# Interface edits in a nanobody designed against SecB

## The starting design

The starting design was a 126-residue nanobody modelled against the preprotein translocase subunit SecB from Listeriaceae. All structures and binding outcomes described here were computed predictions, not measurements.

Target sequence: MESLELDLTIEQIRLTKVETNISVDKGSLSRKNEIEFSLGKGENNILLVTDKESIYDADTDNTLLYLEVEATYLIDGEFSGIEELSGDSEVRTHLTEPVLEQASLIVGFLTEKIFLSPMIVPPVELAVMEARIEKYLEEQGIENNRN

Starting nanobody: EVQLLESGGGLVQAGDSLRLSCAASGRTSSLASMGWFRQAPGKEREFVAAILLGSGNTYYADSVKGRFTISRDNAKNTVYLQMNSLKPEDTAIYYCAAVSLDSPPGSSYEDLVRYWGQGTQVTVSS

Predicted starting complex, target first:
């Protein structure tokens, strides 16, 4: 990571959790994700970036496929806290892209095998796209009107 | 490859209500936002309302705030625009719009729109 005088080296990307519920009738499938940043412990400073992917039945809200894909980074350098990494949009995008790309491939493969219909999901964090949308609307003078 | 199908347009009197629907089909899991634009004759297309499909946050143009409500039905991949207290100046073709998660960057919400419906006419007479 060039902008923080930190070196972050990806050590591995692992599928760490898979849960499926194939006994549930399949309806209209939807996708949501959430990215979690955490610090590990060891001889080197370790950052964990986990993409939590949910494929659910939009009719019932039942989760049909849940998976977690985790990237492990080694940190060389000093930083003041996890929010320095997770809170900067450019840094966050860079750190989440590898795990999002792997998760997209895994979702496509698993949905094809489990539901006989591959679900192609973009390797994008939903919260980041929504933040971009909100920024554009605010710049156009359109304010959030919470329902 | 998402298809958007609007319905619910028509001719109404000032003060009436009308509900527009937009059904999305195809690769709808890739959508981040749905919304409505409108275009009156001789005018540029303008933003009306949007809903973010993750958070559920809604946004409205000042000209419709308090009169129009955007909502969604997750089960049917459908977004609604409830239009109350209609005025003759609301007369326009209303277009459903969808922003994809993989939409390329732009400079405005309209630039992020990847899919447009064909439009539905709303005519409000006095």
């Amino acid at each position: 990571m060039e902008s923080l005088e930190l070196d972050l080296t990806i050590e591995q990307i692992r599928l760490t959790k898979v849960e499926t519920n194939i006994s549930v009738d399949k309806g209209s499938l939807s996708r949501k994700n959430e990215i979690e940043f955490s610090l590990g412990k060891g001889e080197n400073n370790i950052l964990l970036v986990t993409d939590k992917e949910s494929i659910y039945d939009a009719d019932t809200d039942n989760t049909l496929l849940y998976l977690e894909v985790e990237a492990t980074y080694l940190i060389d350098g000093e930083f003041s806290g996890i929010e320095e990494l997770s809170g900067d949009s450019e840094v966050r995008t860079h750190l989440t892209e590898p795990v999002l790309e792997q998760a997209s491939l895994i979702v496509g493969f698993l949905t094809e095998k489990i539901f006989l219909s591959p679900m192609i999901v973009p390797p994008v964090e939903l919260a980041v796209m929504e933040a971009r949308i909100e920024k554009y609307l605010e710049e156009q003078g359109i304010e959030n009107n919470r329902n | 490859e998402v298809q958007l199908l609007e319905s619910g347009g028509g001719l109404v009197q000032a003060g009436d209500s009308l509900r527009l629907s937009c059904a999305a089909s195809g690769r709808t899991s890739s959508l981040a936002s749905m919304g409505w634009f409108r275009q009156a004759p001789g005018k540029e297309r303008e933003f009306v309302a949007a809903i973010l499909l993750g958070s559920g946050n809604t946004y409205y143009a000042d000209s419709v705030k308090g009169r129009f409500t955007i909502s969604r039905d997750n089960a049917k991949n459908t977004v609604y625009l409830q239009m109350n207290s209609l005025k003759p100046e609301d007369t326009a073709i209303y277009y459903c719009a969808a922003v994809s998660l993989d939409s390329p960057p732009g400079s405005s919400y309209e630039d992020l729109v990847r899919y447009w419906g064909q439009g539905t006419q709303v005519t409000v007479s006095s």

Residues were numbered sequentially along each chain, not by an antibody scheme. The nanobody lay across a helix near the target's C terminus and the loops on either side. Its Phe47, Leu52, Tyr59, Tyr109 and Leu112 covered a hydrophobic surface formed by target Ile133, Tyr136, Leu137 and Ile142. Its second binding loop, CDR2, made hydrogen bonds to target Glu130 and Glu134 and to the backbone of Asn145 in the tail. On the loop preceding the helix, target Met119 and Pro122 met Ser29 and Ser30 of CDR1.

Each mutant was compared with the parent sequence, meaning the best design up to that point.

## CDR1 and CDR3 along the target helix

The first mutant combined Ala32Thr and Leu101Val, and predicted recognition of the target continued essentially unaltered. In CDR1, threonine only grazed the helix, as alanine had. In CDR3, the shorter valine kept target Pro122 but exchanged Leu126 and Met129 for Val124. Binder Ser30 lost its contact with target Pro122, and binder Asn77 its hydrogen bond to target Ser28. Neither edit was kept.

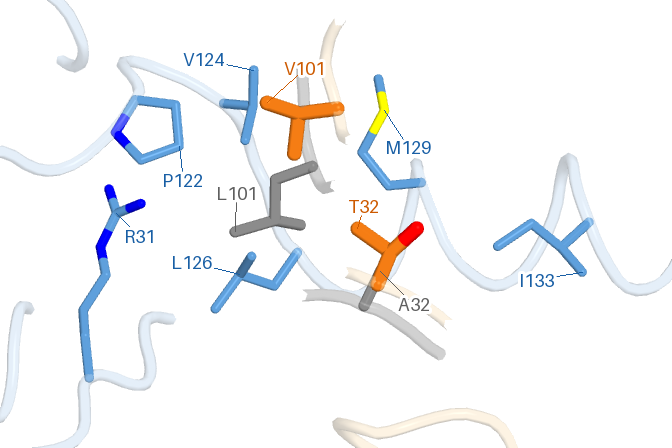
Ala32Thr and Leu101Val near target Pro122, Val124, Leu126, Met129 and Ile133, with old side chains in gray, new ones in orange and target residues in blue. The close-ups each come from a single predicted structure, whose polar contacts are dashed; only those that persist from model to model count as bonds in the text.

The Pro105Asp mutant was predicted to bind about as strongly as the parent sequence. This CDR3 proline had only brushed target Tyr136, whereas aspartate hydrogen-bonded to it and formed a salt bridge with target Arg132. The cost of taking a charge out of water, or of losing proline's rigidity, may have offset these contacts. Proline was retained.

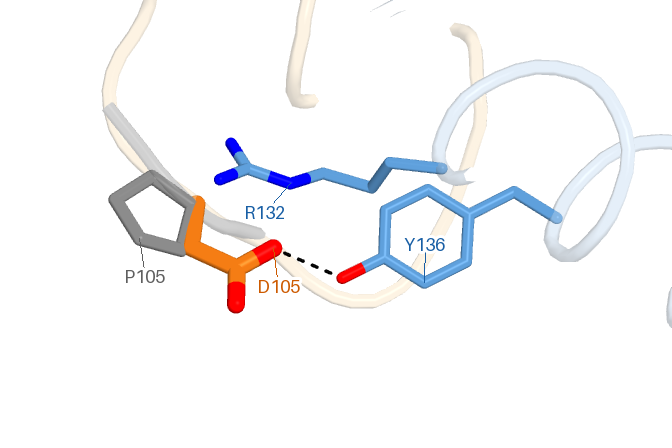
Pro105Asp with target Arg132 and Tyr136.

After Leu101Val alone, the modelled binder held the target about as tightly as the parent sequence did. Valine stayed against target Pro122 and Leu126 and traded Met129 for Val124, while binder Ser30 again lost its contact with Pro122. The patch appeared to accept either aliphatic side chain, and leucine remained.

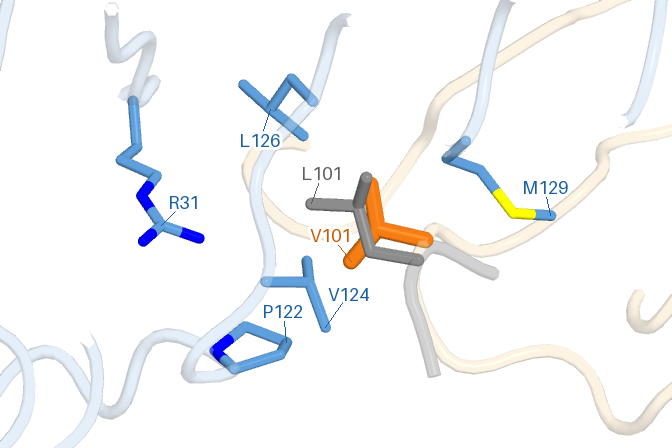
Leu101Val among target Pro122, Val124, Leu126 and Met129.

## CDR2 and the helix glutamates

When Ser55Gly and Asn57Asp were put into the binder, predicted affinity held. Glycine kept the backbone hydrogen bond to target Glu130 but lacked serine's side-chain bond. Asp57 replaced a hydrogen bond to target Glu134 with a close approach of like charges, and binder Tyr59 no longer rested on that glutamate. However, the aspartate gained a hydrogen bond to target Asn144 and a salt bridge to Arg146, which may have compensated. The pair was not adopted.

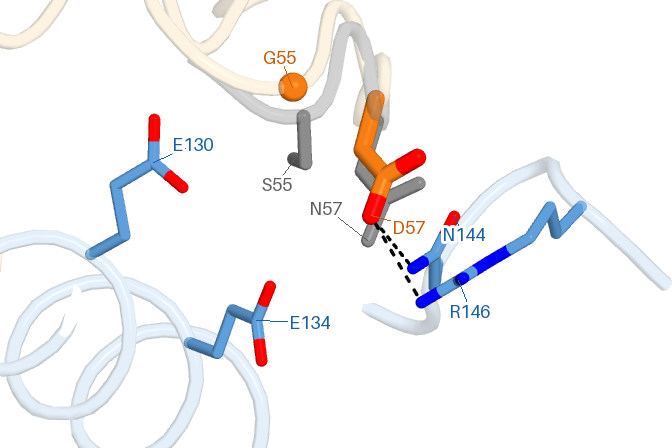
Ser55Gly and Asn57Asp with target Glu130, Glu134, Asn144 and Arg146.

## Positions facing target Pro122 and Ile133

Per the model, Ser30Arg with Val99Leu probably lowered affinity. Binder Ser30 had rested on target Pro122, and Val99 in CDR3 had just reached target Ile133. The mutant could not be placed reliably on the target, so its contacts were unknown. Both side chains grew, making crowding plausible, but neither edit could be singled out and both were dropped.

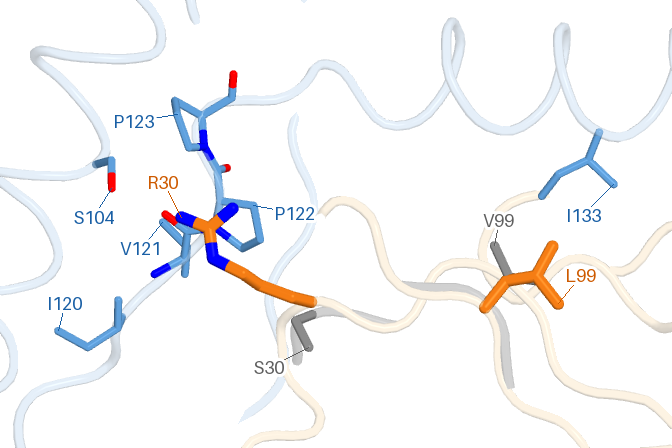
Ser30Arg and Val99Leu laid onto the earlier design's pose, near target Ile120, Val121, Pro122, Pro123 and Ile133.

With Ser33Lys and Asp102Phe, computed binding came out far weaker than for the parent sequence. Binder Ser33 and Asp102 had made only glancing contact with target Ile133 and Pro122, respectively. A long, charged lysine might fit poorly beside the hydrophobic helix face, or phenylalanine might have disturbed CDR3. No dependable bound arrangement emerged to support either idea, and the pair was discarded.

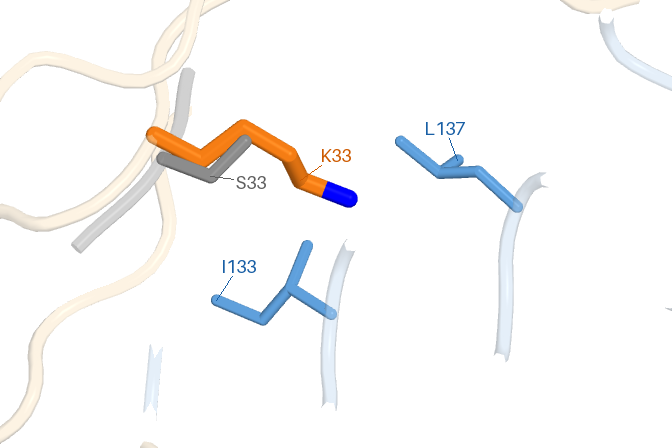
Ser33Lys with target Ile133 and Leu137.

## CDR2 and the target's tail

Recognition of the target was expected to stay much the same with Asn57Trp. The hydrogen bond to target Glu134 disappeared, as did the packing of binder Tyr59 on that residue, but the indole lay along target Asn144, Asn145 and Arg146. Contact with the tail seemed able to substitute for contact with the helix. The edit was not kept.

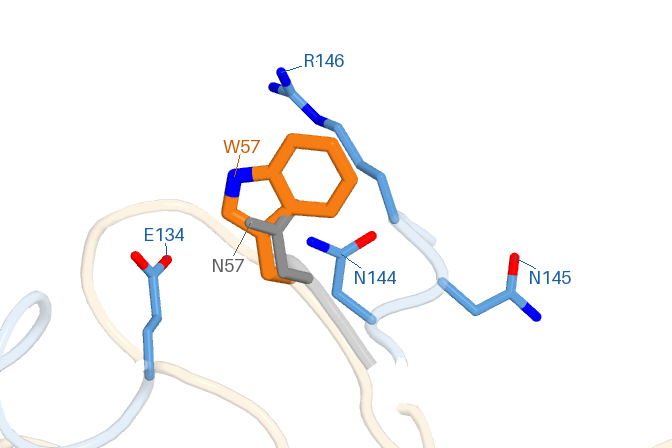
Asn57Trp with target Glu134, Asn144, Asn145 and Arg146.

The Thr58Asn mutant probably bound as strongly as the parent sequence, according to the model. It preserved the main-chain hydrogen bond with target Asn145, which requires no particular side-chain group. Added contact with target Arg146 brought no evident benefit, so threonine stayed.

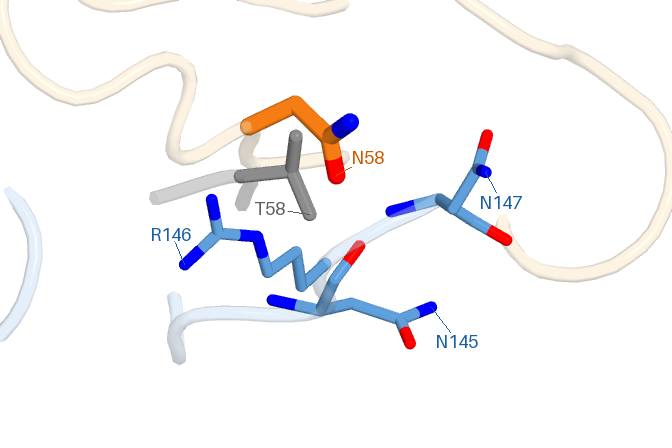
Thr58Asn beside target Asn145, Arg146 and Asn147.

## The margins of the interface

After Met34Thr and Ser107Arg, the binder was predicted to hold on about as tightly as the parent sequence. Position 34 had no lasting contact with the target in either form. Binder Ser107 had skimmed target Tyr136, and arginine found no stable partner, so the added charge apparently contributed little. Neither edit was carried forward.

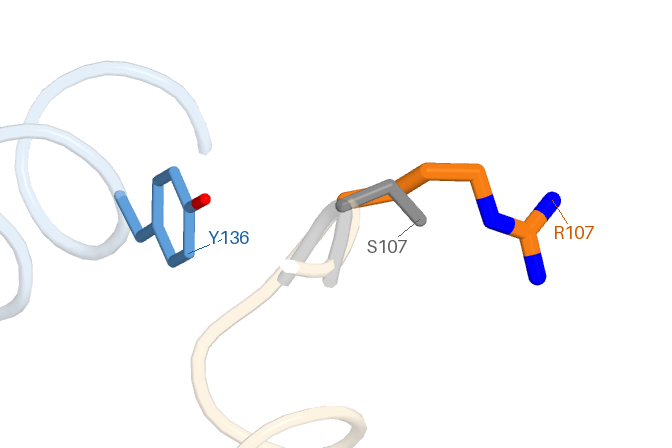
Ser107Arg with target Tyr136.

When Ser30Thr and Gly106Lys were introduced, predicted affinity rose. Threonine sat against target Pro122 as serine had, and lysine kept glycine's backbone hydrogen bond to target Tyr136. Binder Leu112 lost its packing on target Ile133. These contacts did not explain the gain, although threonine's extra methyl group might suit a proline ring. Both edits entered the parent sequence.

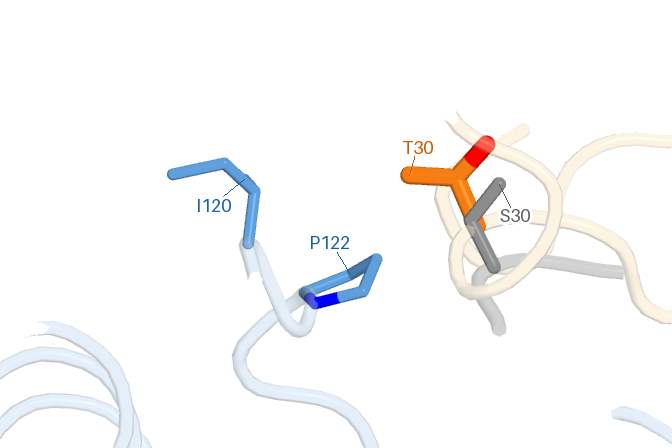
Ser30Thr with target Ile120 and Pro122.

In the model, Asn57Leu with Ser100Thr probably reduced affinity. Leucine could not hydrogen-bond to target Glu134 and scarcely reached it, while position 100 remained in marginal contact with target Met129. Binder Ser29 also came off target Met119. Aspartate and tryptophan at position 57 had lost the same hydrogen bond without penalty, but both had engaged the tail. Leucine's lack of such compensation may have mattered, though its effect was not isolated. Both edits were dropped.

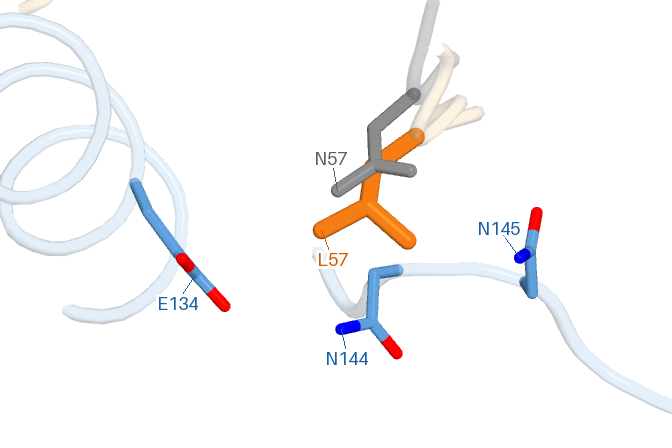
Asn57Leu with target Glu134, Asn144 and Asn145.

With Pro105Asp, now made alongside Thr30 and Lys106, modelled binding came out weaker than for the parent sequence. Aspartate again lay against target Arg132 and hydrogen-bonded to Tyr136, but the earlier salt bridge was absent. The binder's neighbouring lysine may have altered the loop's shape or electrostatics, making a previously neutral edit costly. Proline stayed.

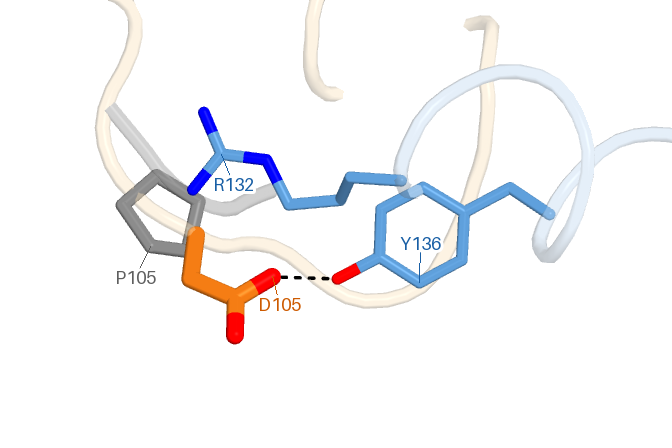
Pro105Asp beside target Arg132 and Tyr136.

## The face and flanks of the helix

Once Leu52Phe was made, recognition of the target was predicted to improve. The aromatic ring in CDR2 kept leucine's contacts with target Glu130, Ile133 and Glu134 and extended to Leu137, probably covering the nonpolar face more fully. Binder Asn57 and Val99 settled against target Glu134 and Ile133, respectively, and binder Tyr59 gained a hydrogen bond to target Glu138. Framework Ala75 lost its contact with target Asp59. Phe52 was carried forward.

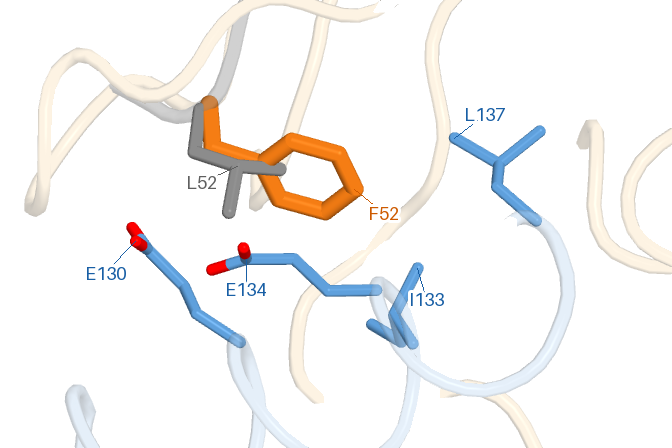
Leu52Phe with target Glu130, Ile133, Glu134 and Leu137.

The Pro105Val mutant was predicted to bind less strongly than the parent sequence. Valine only brushed target Arg132 and Tyr136, much as proline had brushed Tyr136, so the contacts offered no explanation. Both replacements tried next to binder Lys106 had fared poorly, suggesting that proline's backbone constraint mattered in that version of CDR3. The edit was discarded.

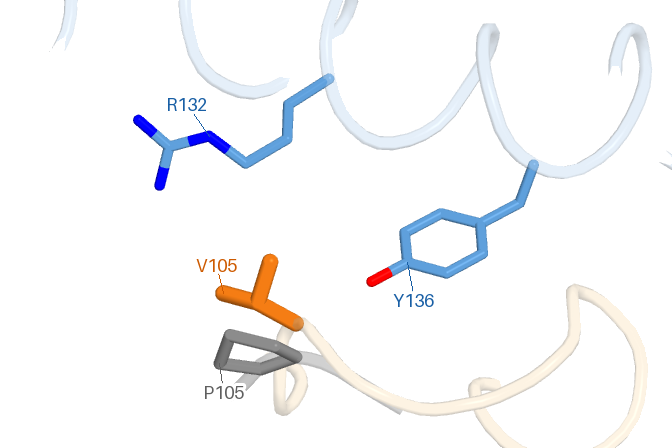
Pro105Val with target Arg132 and Tyr136.

After Ser55Asn, the computed hold on the target was about as tight as that of the parent sequence. Asparagine kept the backbone hydrogen bond to target Glu130 and bonded through its side chain to Glu130 and Glu134, while binder Leu101 lost contact with target Val124. Such hydrogen bonds compete with water, which may have limited their value. Serine was retained.

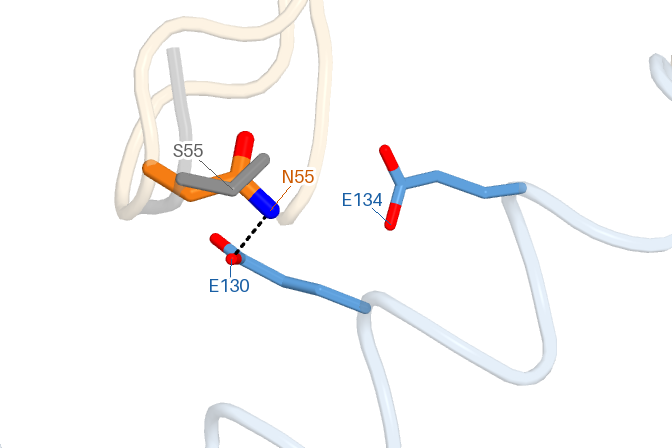
Ser55Asn with target Glu130 and Glu134.

When the reversion Lys106Gly was made, predicted affinity held. The backbone hydrogen bond to target Tyr136 persisted, and binder Ser103 gained a hydrogen bond to target Arg132. The lysine side chain thus seemed dispensable here. This hinted that Thr30 had contributed to the earlier joint gain, although Ser30Thr was never tried alone. The parent sequence kept Lys106.

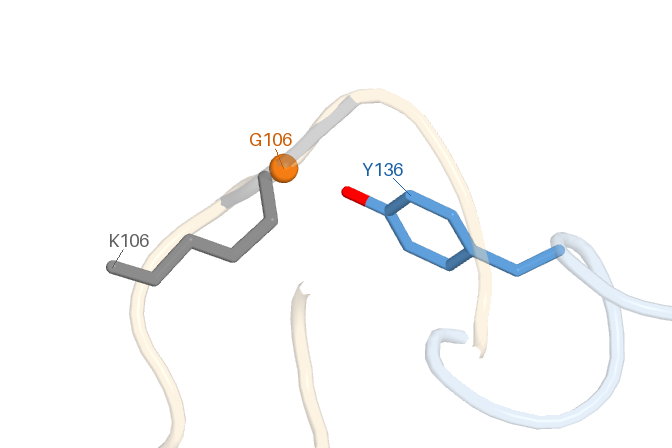
Lys106Gly with target Tyr136.

## The loop before the helix and the adjoining face

Per the model, Ser29Tyr probably boosted affinity. In the parent sequence, this CDR1 serine hydrogen-bonded to the backbone of target Ile120. Tyrosine preserved that bond and also lay against target Met119, Ile120 and Val121. A broad ring bearing a hydroxyl likely suited this mixture of nonpolar side chains and accessible backbone. The gain came despite lost contacts from binder Asn57, Tyr59 and Leu101 to target Glu134, Glu138 and Pro122, respectively. Tyr29 joined the parent sequence.

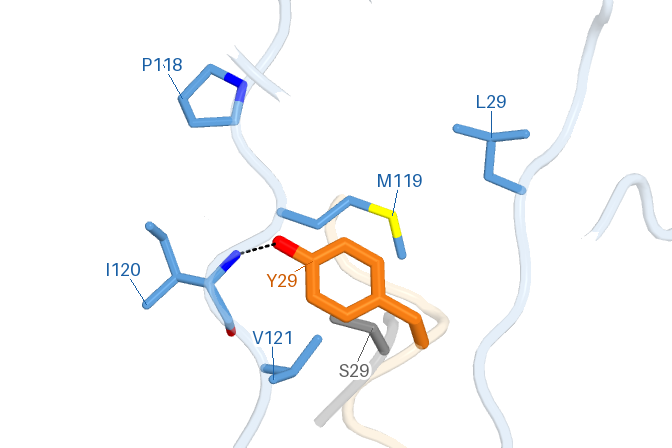
Ser29Tyr with target Pro118, Met119, Ile120 and Val121.

With the reversion Phe52Leu, predicted binding came out about equal to that of the parent sequence. Leucine no longer reached target Leu137, binder Ser55 lost a hydrogen bond to target Glu134, and binder Leu112 left target Ile133. Meanwhile, binder Leu101 regained target Pro122 and Met129, possibly compensating. Phenylalanine's earlier advantage was therefore not evident once Tyr29 was present, but the parent sequence remained unchanged.

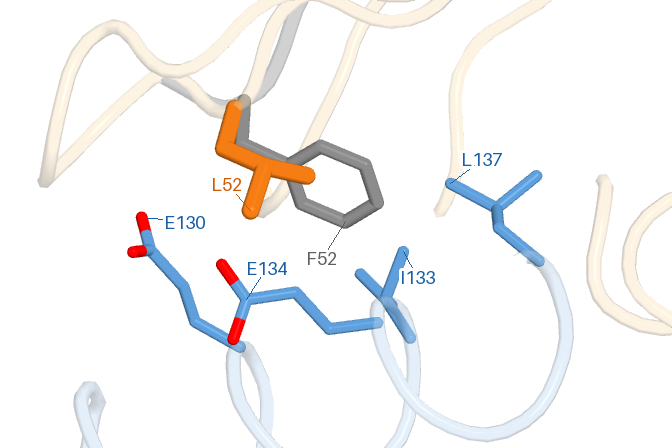
Phe52Leu with target Glu130, Ile133, Glu134 and Leu137.

## The interface as a whole

The best design carried Ser29Tyr, Ser30Thr, Leu52Phe and Gly106Lys. Its predicted binding was far better than that of the starting design, and its interface was modelled with confidence.

Final nanobody: EVQLLESGGGLVQAGDSLRLSCAASGRTYTLASMGWFRQAPGKEREFVAAIFLGSGNTYYADSVKGRFTISRDNAKNTVYLQMNSLKPEDTAIYYCAAVSLDSPPKSSYEDLVRYWGQGTQVTVSS

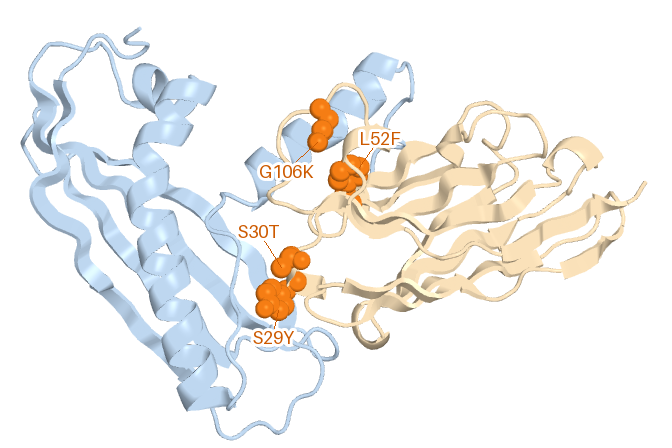
The final complex, with the target in pale blue, the binder in pale orange and side chains that differ from the start as orange spheres.

The predictions favored broad nonpolar coverage of both the target helix and the preceding loop. Against target Met119 to Pro122, this meant a tyrosine at binder position 29, able to pack and hydrogen-bond, and a small residue such as threonine at 30. Target Ile133, Tyr136, Leu137 and Ile142 were covered by binder Phe47, Tyr59, Tyr109 and Leu112, which were never varied, together with Val99 and a hydrophobic residue at 52. Phenylalanine there matched or surpassed leucine, depending on the background.

Around this core, the favored designs placed polar residues at binder positions 55 and 57 toward the target glutamates, though contact with the tail could substitute at 57. Binder positions 58 and 106 bonded through their backbones and tolerated the alternatives tried, and 101 accepted leucine or valine. Extra peripheral hydrogen bonds and salt bridges brought no clear predicted gain. The predictions disfavored replacing binder Pro105 next to Lys106, combining Asn57Leu with Ser100Thr, and the paired enlargements at 30 and 99 or, most strongly, at 33 and 102.